User: The target is a bacterial peptidase, possibly a single domain of it: MIIHFRHKGLRLFFENDNPAKLQAHHIERIRRILYRLDEAGSIEDMDVVGWALHPLKGSLRDFWSVRVDGNWRIIFRFEDGNASEVDYLDYH

The starting design is an 88-residue minibinder: MKVTRKSVEEQKDKVGDAFNDVYFAADEIEDLKKKLAKVKPGSPEAKSIKAQLKDQFGYFASFSANLAALAKMLAIMLKIYGLEGDNQ

Co-folded model of the target and the binder:
Amino acid sequence: MIIHFRHKGLRLFFENDNPAKLQAHHIERIRRILYRLDEAGSIEDMDVVGWALHPLKGSLRDFWSVRVDGNWRIIFRFEDGNASEVDYLDYH
Amino acid sequence: MKVTRKSVEEQKDKVGDAFNDVYFAADEIEDLKKKLAKVKPGSPEAKSIKAQLKDQFGYFASFSANLAALAKMLAIMLKIYGLEGDNQ
């Protein structure tokens, strides 16, 4: 279950179906990622072909990353079936 | 130079963050190569992907140099901390 968003635009989209703060060509991919993340019981449920699931290091240890498009990622913490600090950012 | 447990942990975080940048650049290079293999050679799509690959190789080289510099600094800091304990 997603219990917290860092990114307010993701929250607006997930809770209110309002994608106004998201890039239009990412919306369908973000929708798939967020709905699967909300249903995920374990991190392995996020290991989808083409999503490039992997753990982060350094100051983002305990975060996981999945690819949206290009250098755009969704990152999140995942503990006990809950996702938190869900963020959407460009890594270049 | 002051080397403390805190400054060593902060440097470890910088190294990890730099590794994330390298990993993302490598991952995007791999994805772009897969996309390039699926498009018509010489097409506008192929030319766009090749331009993106050029950018990503540049990012990869720059991020790799940064990671190496940060790792060298960490190695120096670990020597100082290990030889003198908390010297500050």
């Amino acid at each position: 279950m997603i219990i917290h968003f860092r990114h307010k635009g993701l929250r607006l989209f997930f809770e209110n179906d309002n994608p106004a703060k998201l890039q239009a060509h990412h919306i369908e991919r973000i929708r798939r990622i967020l709905y699967r993340l909300d249903e995920a019981g374990s991190i392995e449920d996020m290991d989808v072909v083409g999503w490039a699931l992997h753990p982060l290091k350094g100051s983002l240890r305990d975060f996981w990353s999945v690819r949206v498009d290009g250098n755009w990622r969704i990152i999140f913490r995942f503990e006990d079936g809950n996702a938190s600090e869900v963020d959407y950012l460009d890594y270049h | 130079m002051k080397v403390t447990r805190k400054s060593v942990e902060e440097q470890k975080d910088k190294v990890g963050d730099a590794f994330n940048d390298v990993y993302f650049a490598a991952d995007e290079i791999e994805d772009l190569k897969k996309k390039l293999a699926k498009v018509k050679p010489g097409s506008p799509e192929a030319k766009s992907i090749k331009a993106q690959l050029k950018d990503q190789f540049g990012y990869f080289a720059s991020f790799s140099a940064n990671l190496a510099a940060l790792a060298k600094m960490l190695a120096i800091m670990l020597k100082i901390y290990g030889l003198e304990g908390d010297n500050q």

Where do they meet?

Expert: The structures and binding outcomes here are all predictions, with no measurements behind them. The binder's first helix lies across target strand residues H54, S65, R67 and R73 and reaches the loop from L56 to R61. Its second helix touches target N71 and H92. The site mixes basic side chains, exposed loop backbone and nonpolar surface from L56 and Y91.

User: What does N20T+Y59L do to the starting design?

Expert: It comes out far behind in the prediction. Binder N20, in the first helix, rests against target L56 and K57 and hydrogen-bonds to the K57 backbone, while Y59, in the second, lies against target H92. The variant cannot be placed reliably, so its contacts are unknown, and this trial cannot separate the mutations. The start remains the working design.

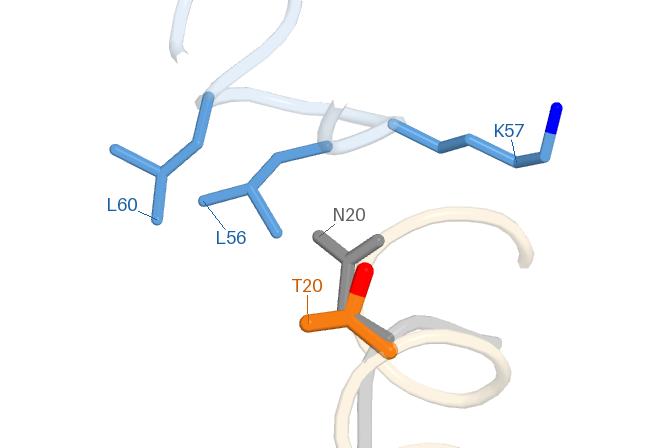
N20T is shown with the old side chain in gray, the new one in orange, and target L56, K57 and L60 in blue. These views use one predicted model apiece and draw its polar contacts as dashes; a bond that most other predictions lack is treated as absent in the text.

User: What about F24W, in the first helix?

Expert: It is predicted to stabilize the complex. Phenylalanine sits among target H54, L56, S65, R73 and Y91. Tryptophan trades H54 for L89 and adds a hydrogen bond to S65, suggesting that a larger ring with a donor suits this partly polar hollow. Elsewhere, binder Q56 and F63 engage target Y91 and binder E28 pairs with target R73, though binder K35 loses its salt bridge to target D69. F24W enters the working design.

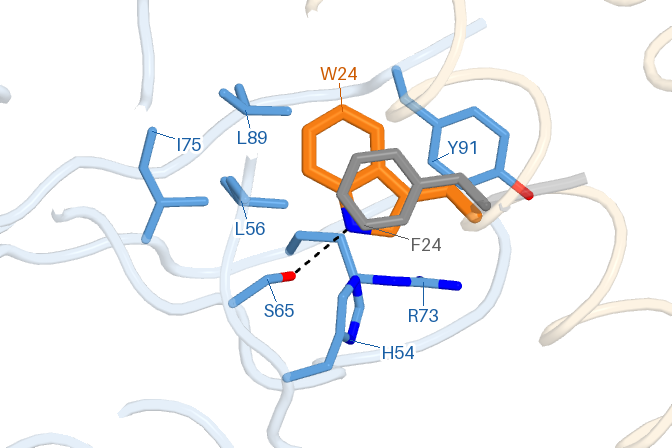
F24W is shown among target H54, L56, S65, R73, L89 and Y91.

User: How does Y23F+F63L fare on that background?

Expert: It is far inferior by the score. Binder residue 23 still touches target H54 without its hydroxyl, but leucine at 63, in the second helix, loses phenylalanine's contact with target Y91. Binder W24 also leaves target L89, and binder D31 approaches the like-charged target D69. These shifts may outweigh new hydrogen bonds from W24, but neither mutation can be blamed alone.

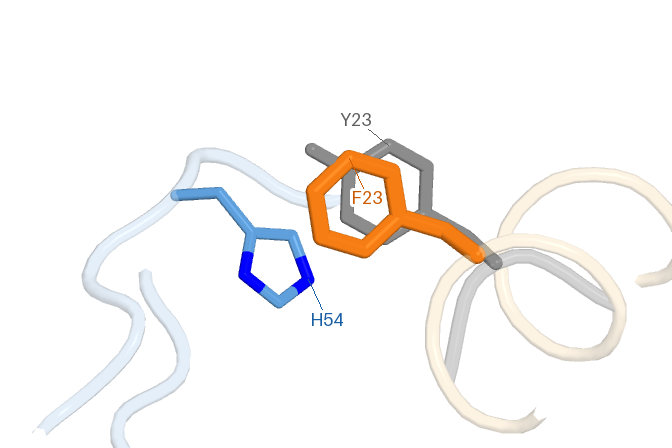
Y23F is shown beside target H54.

User: And E28S+K35R?

Expert: This variant is expected to be a stronger binder. Serine at 28 gives up glutamate's salt bridges to target R67 and R73, and instead hydrogen-bonds to R73, Y91 and the G70 backbone. Farther along the helix, arginine at 35 forms a salt bridge with target D69, which lysine hardly reaches. Either the compact polar fit or the longer reach could be responsible. Both mutations are carried forward.

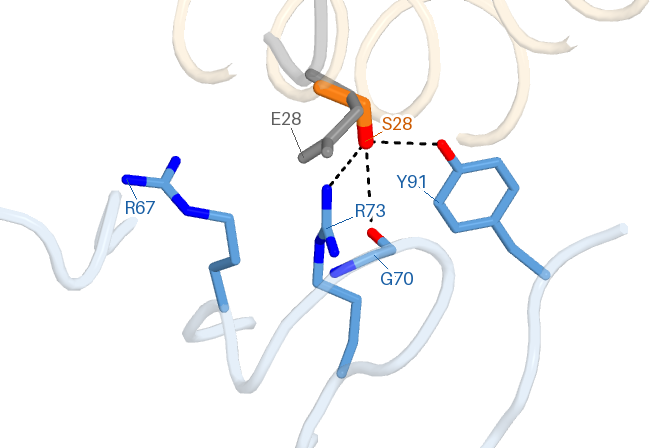
E28S is shown with target R67, G70, R73 and Y91.

User: What happens with D21L?

Expert: It is predicted to be beneficial. Aspartate at this first-helix position only grazes target Y91, whereas leucine settles against it. A nonpolar side chain is probably a better neighbor for the ring than a carboxylate, which prefers water. Binder D17 loses its contact with target G58, but D21L joins the working design.

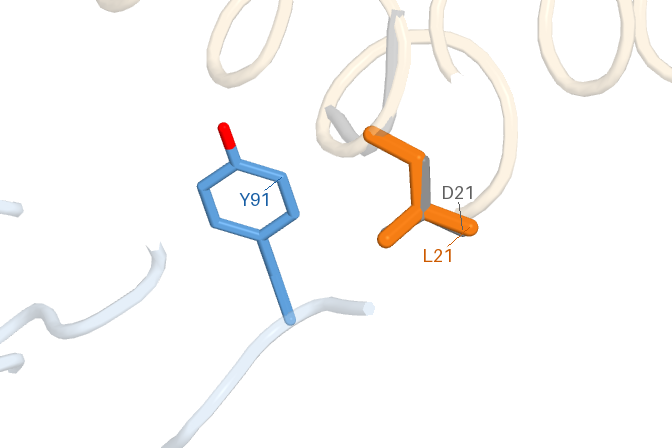
D21L is shown next to target Y91.

User: How does D17S compare with that?

Expert: It is expected to be a much weaker binder. Binder D17 nestles against target S59 and hydrogen-bonds to both its side chain and its backbone. Serine is shorter and uncharged, and may be unable to hold the loop that way, although the variant has no dependable modelled position to confirm this.

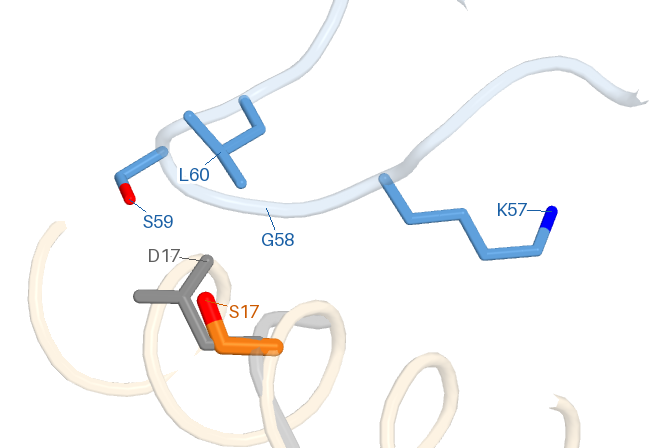
D17S is overlaid on the working design's pose, near target K57, G58, S59 and L60.

User: What does N20I do?

Expert: It is predicted to be strongly deleterious, and the binder's placement becomes uncertain. Isoleucine could offer nonpolar surface to target L56, but its side chain cannot make asparagine's hydrogen bond to the target K57 backbone. Loss of that amide is a plausible cause, and also fits the earlier trial containing N20T.

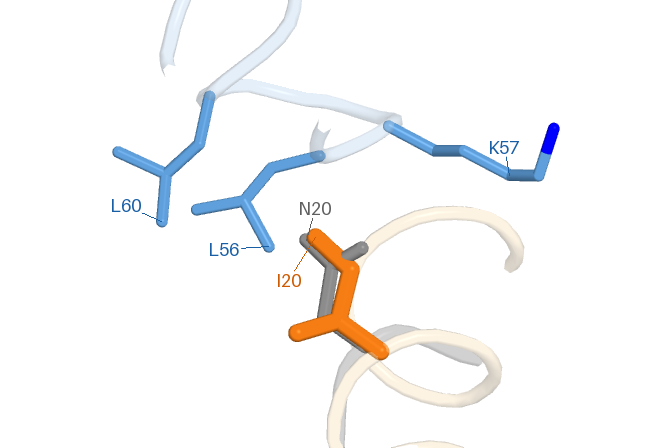
N20I is overlaid on the working design's pose, beside target L56, K57 and L60.

User: What about D17T+D27Y?

Expert: The pair comes out far behind in the prediction. Threonine at 17 keeps the hydrogen bonds to target S59 but loses the snug contact and the charge. Tyrosine at 27 lies against target A52 and R67, giving up aspartate's salt bridges to R67 and R73. Binder R35 also ends up near the like-charged target R67. Removing acids beside a basic surface may matter, as may tyrosine's bulk, but the effects are not separated.

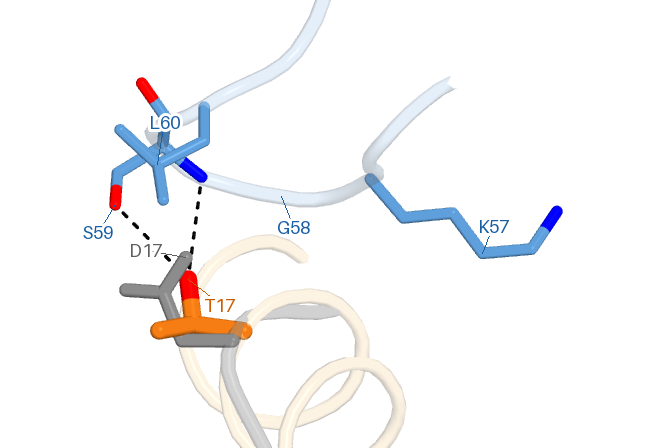
D17T is shown with target K57, G58, S59 and L60.

User: And G16R?

Expert: It is predicted to destabilize the complex severely. Binder G16, in the first helix, just brushes target K57 and G58. No trustworthy arrangement emerges with arginine, so the reason is an inference: a long, positive side chain may crowd this loop and repel target K57 and R61.

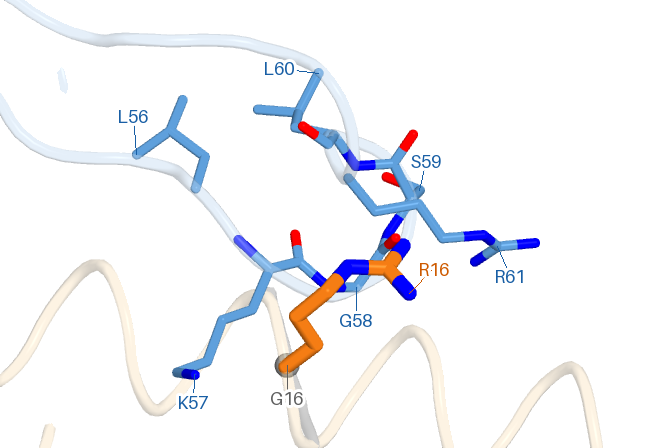
G16R is overlaid on the working design's pose, along the target loop from L56 to R61.

User: How does L21M fare?

Expert: It is predicted to be neutral. Methionine leans on target Y91 as leucine does, which suggests that either flexible or branched nonpolar side chains can cover the ring. The working design keeps leucine.

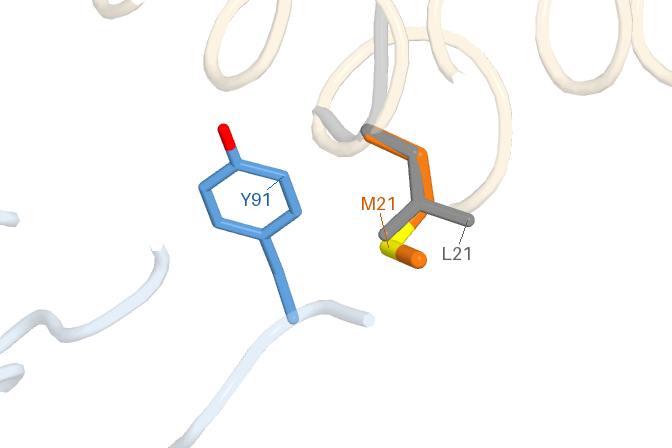
L21M is shown beside target Y91.

User: What is the result of W24A+Y59H?

Expert: It is inferior by the score. Alanine at 24 still touches target Y91 and keeps its backbone hydrogen bond to target R73, but no longer reaches L56, S65 or L89. Binder S28, Q56 and F63 also lose their contacts with target Y91. Histidine at 59 stays against target H92, so the emptied hollow is the likelier explanation, though the trial does not isolate it.

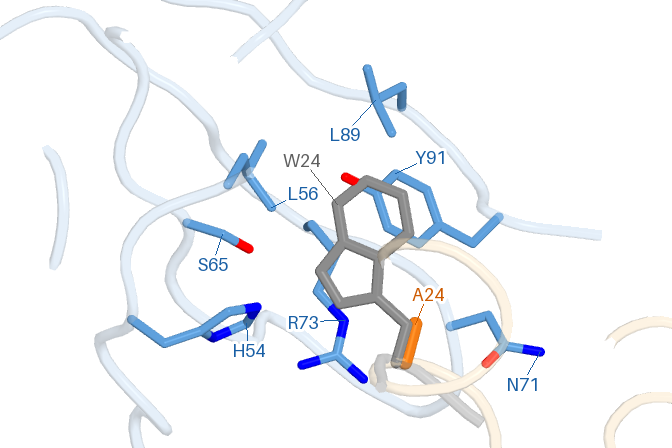
W24A is shown among target H54, L56, S65, R73, L89 and Y91.

User: What about D13E?

Expert: It comes out level in the prediction. Either acid, early in the first helix, touches target G58 and forms a salt bridge with R61. The longer glutamate also reaches target S59, to no evident advantage, so D13 stays.

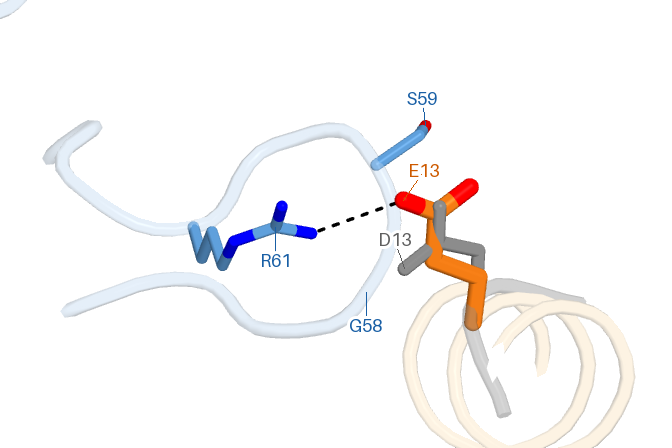
D13E is shown with target G58, S59 and R61.

User: And S28T?

Expert: The two designs are about equal by the score. Threonine preserves serine's hydrogen bonds to target R73, Y91 and the G70 backbone, and fits more closely against G70. The shared hydroxyl appears to be what counts, with the extra methyl tolerated. Serine is retained.

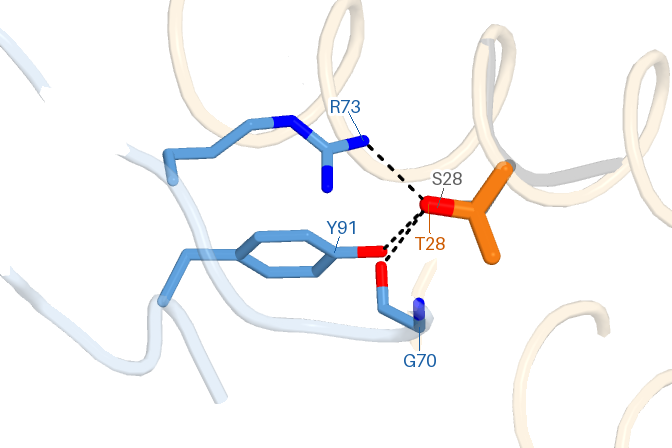
S28T is shown near target G70, R73 and Y91.

User: What does D27T do?

Expert: Its predicted effect is neutral. Aspartate's salt bridges to target R67 and R73 give way to a hydrogen bond with R73 and a contact with A52, and binder W24 loses its backbone hydrogen bond to target Y91. The charge at 27 thus seems dispensable when a small polar residue replaces it, so its loss alone is unlikely to explain D17T+D27Y. The working design keeps D27.

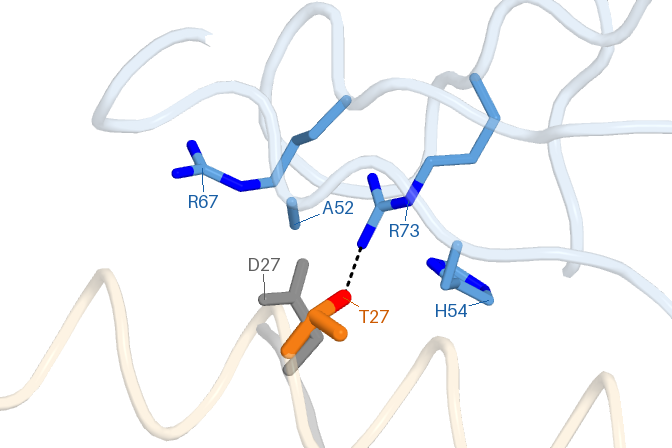
D27T is shown with target A52, H54, R67 and R73.

User: How does W24M+Y59R compare?

Expert: A weaker binder is expected. Methionine at 24 touches target H54, R73 and Y91 but misses L56, S65 and L89. Arginine at 59 stays against target H92 and adds hydrogen bonds to N71 and the Y91 backbone. Binder S28, Q56 and F63 again let go of target Y91. Tryptophan may help organize this region, though both trials that remove it also change residue 59.

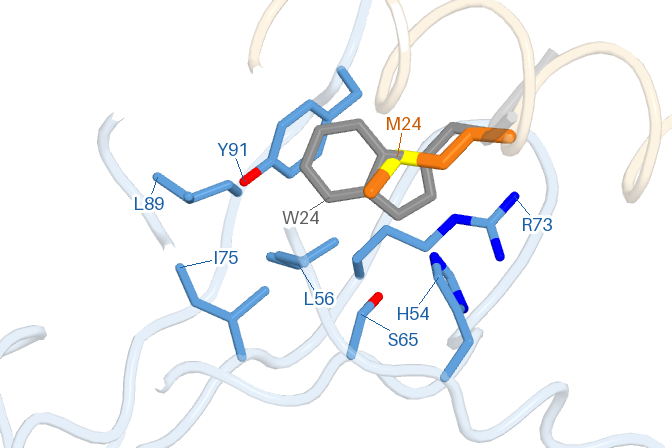
W24M is shown among target H54, L56, S65, R73, L89 and Y91.

User: What happens with D17G?

Expert: It is far inferior by the score, and the binder has no reliable position on the target. Glycine lacks a side chain to hydrogen-bond with target S59 and may also loosen the helix. Together with D17S, this points to a need for aspartate's carboxylate at the loop.

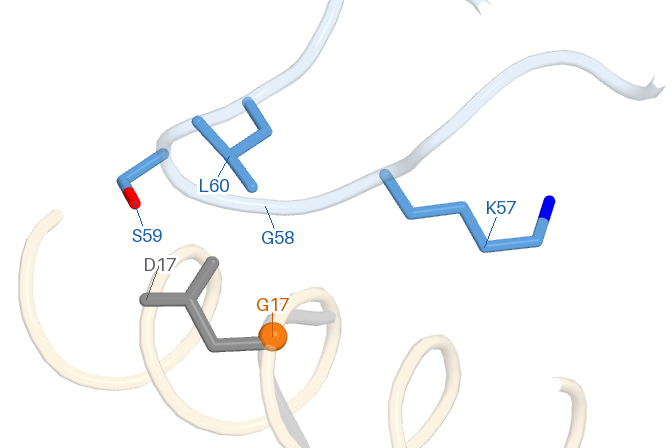
D17G is overlaid on the working design's pose, near target K57, G58, S59 and L60.

User: And A25L?

Expert: It is predicted to be deleterious. Alanine, in the first helix, makes only glancing contact with target Y91. Leucine rests against that residue, but binder F63 loses its own contact there. The larger side chain may compete for surface that the second helix already covers, and it is not kept.

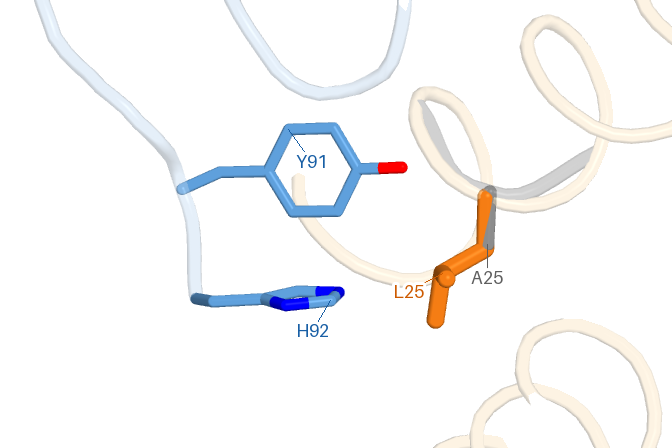
A25L is shown beside target Y91 and H92.

User: Which design is best overall?

Expert: The one carrying D21L+F24W+E28S+K35R, which comes out far ahead of the start in the prediction and has a confidently modelled interface. Its sequence is: MKVTRKSVEEQKDKVGDAFNLVYWAADSIEDLKKRLAKVKPGSPEAKSIKAQLKDQFGYFASFSANLAALAKMLAIMLKIYGLEGDNQ

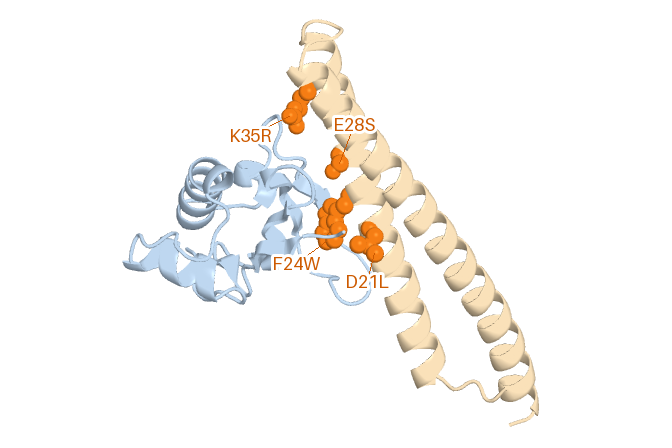
The whole final complex is shown with the target in pale blue, the binder in pale orange, and side chains that differ from the start as orange spheres.

User: What does this target want from a binder?

Expert: The predictions favor a helix that meets the target's L56 to R61 loop with precise polar groups: aspartate at binder position 17 for target S59, and asparagine at 20 for the target K57 backbone. Glycine fits at 16, and either acid at 13 pairs with target R61.

In the middle, they favor tryptophan at 24, reaching target L56, S65, R73, L89 and Y91, and leucine or methionine at 21 against target Y91. Farther along, they favor serine or threonine at 28 together with arginine at 35 facing target D69, while 27 accepts aspartate or threonine. The best design also keeps binder Y23 on target H54, Y59 on target H92 and F63 on target Y91, though their separate contributions are unresolved.

The changes to avoid, by these predictions, are shrinking residue 17, replacing the amide at 20, putting arginine at 16 and adding leucine's bulk at 25. Smaller side chains at 24 also look unfavorable.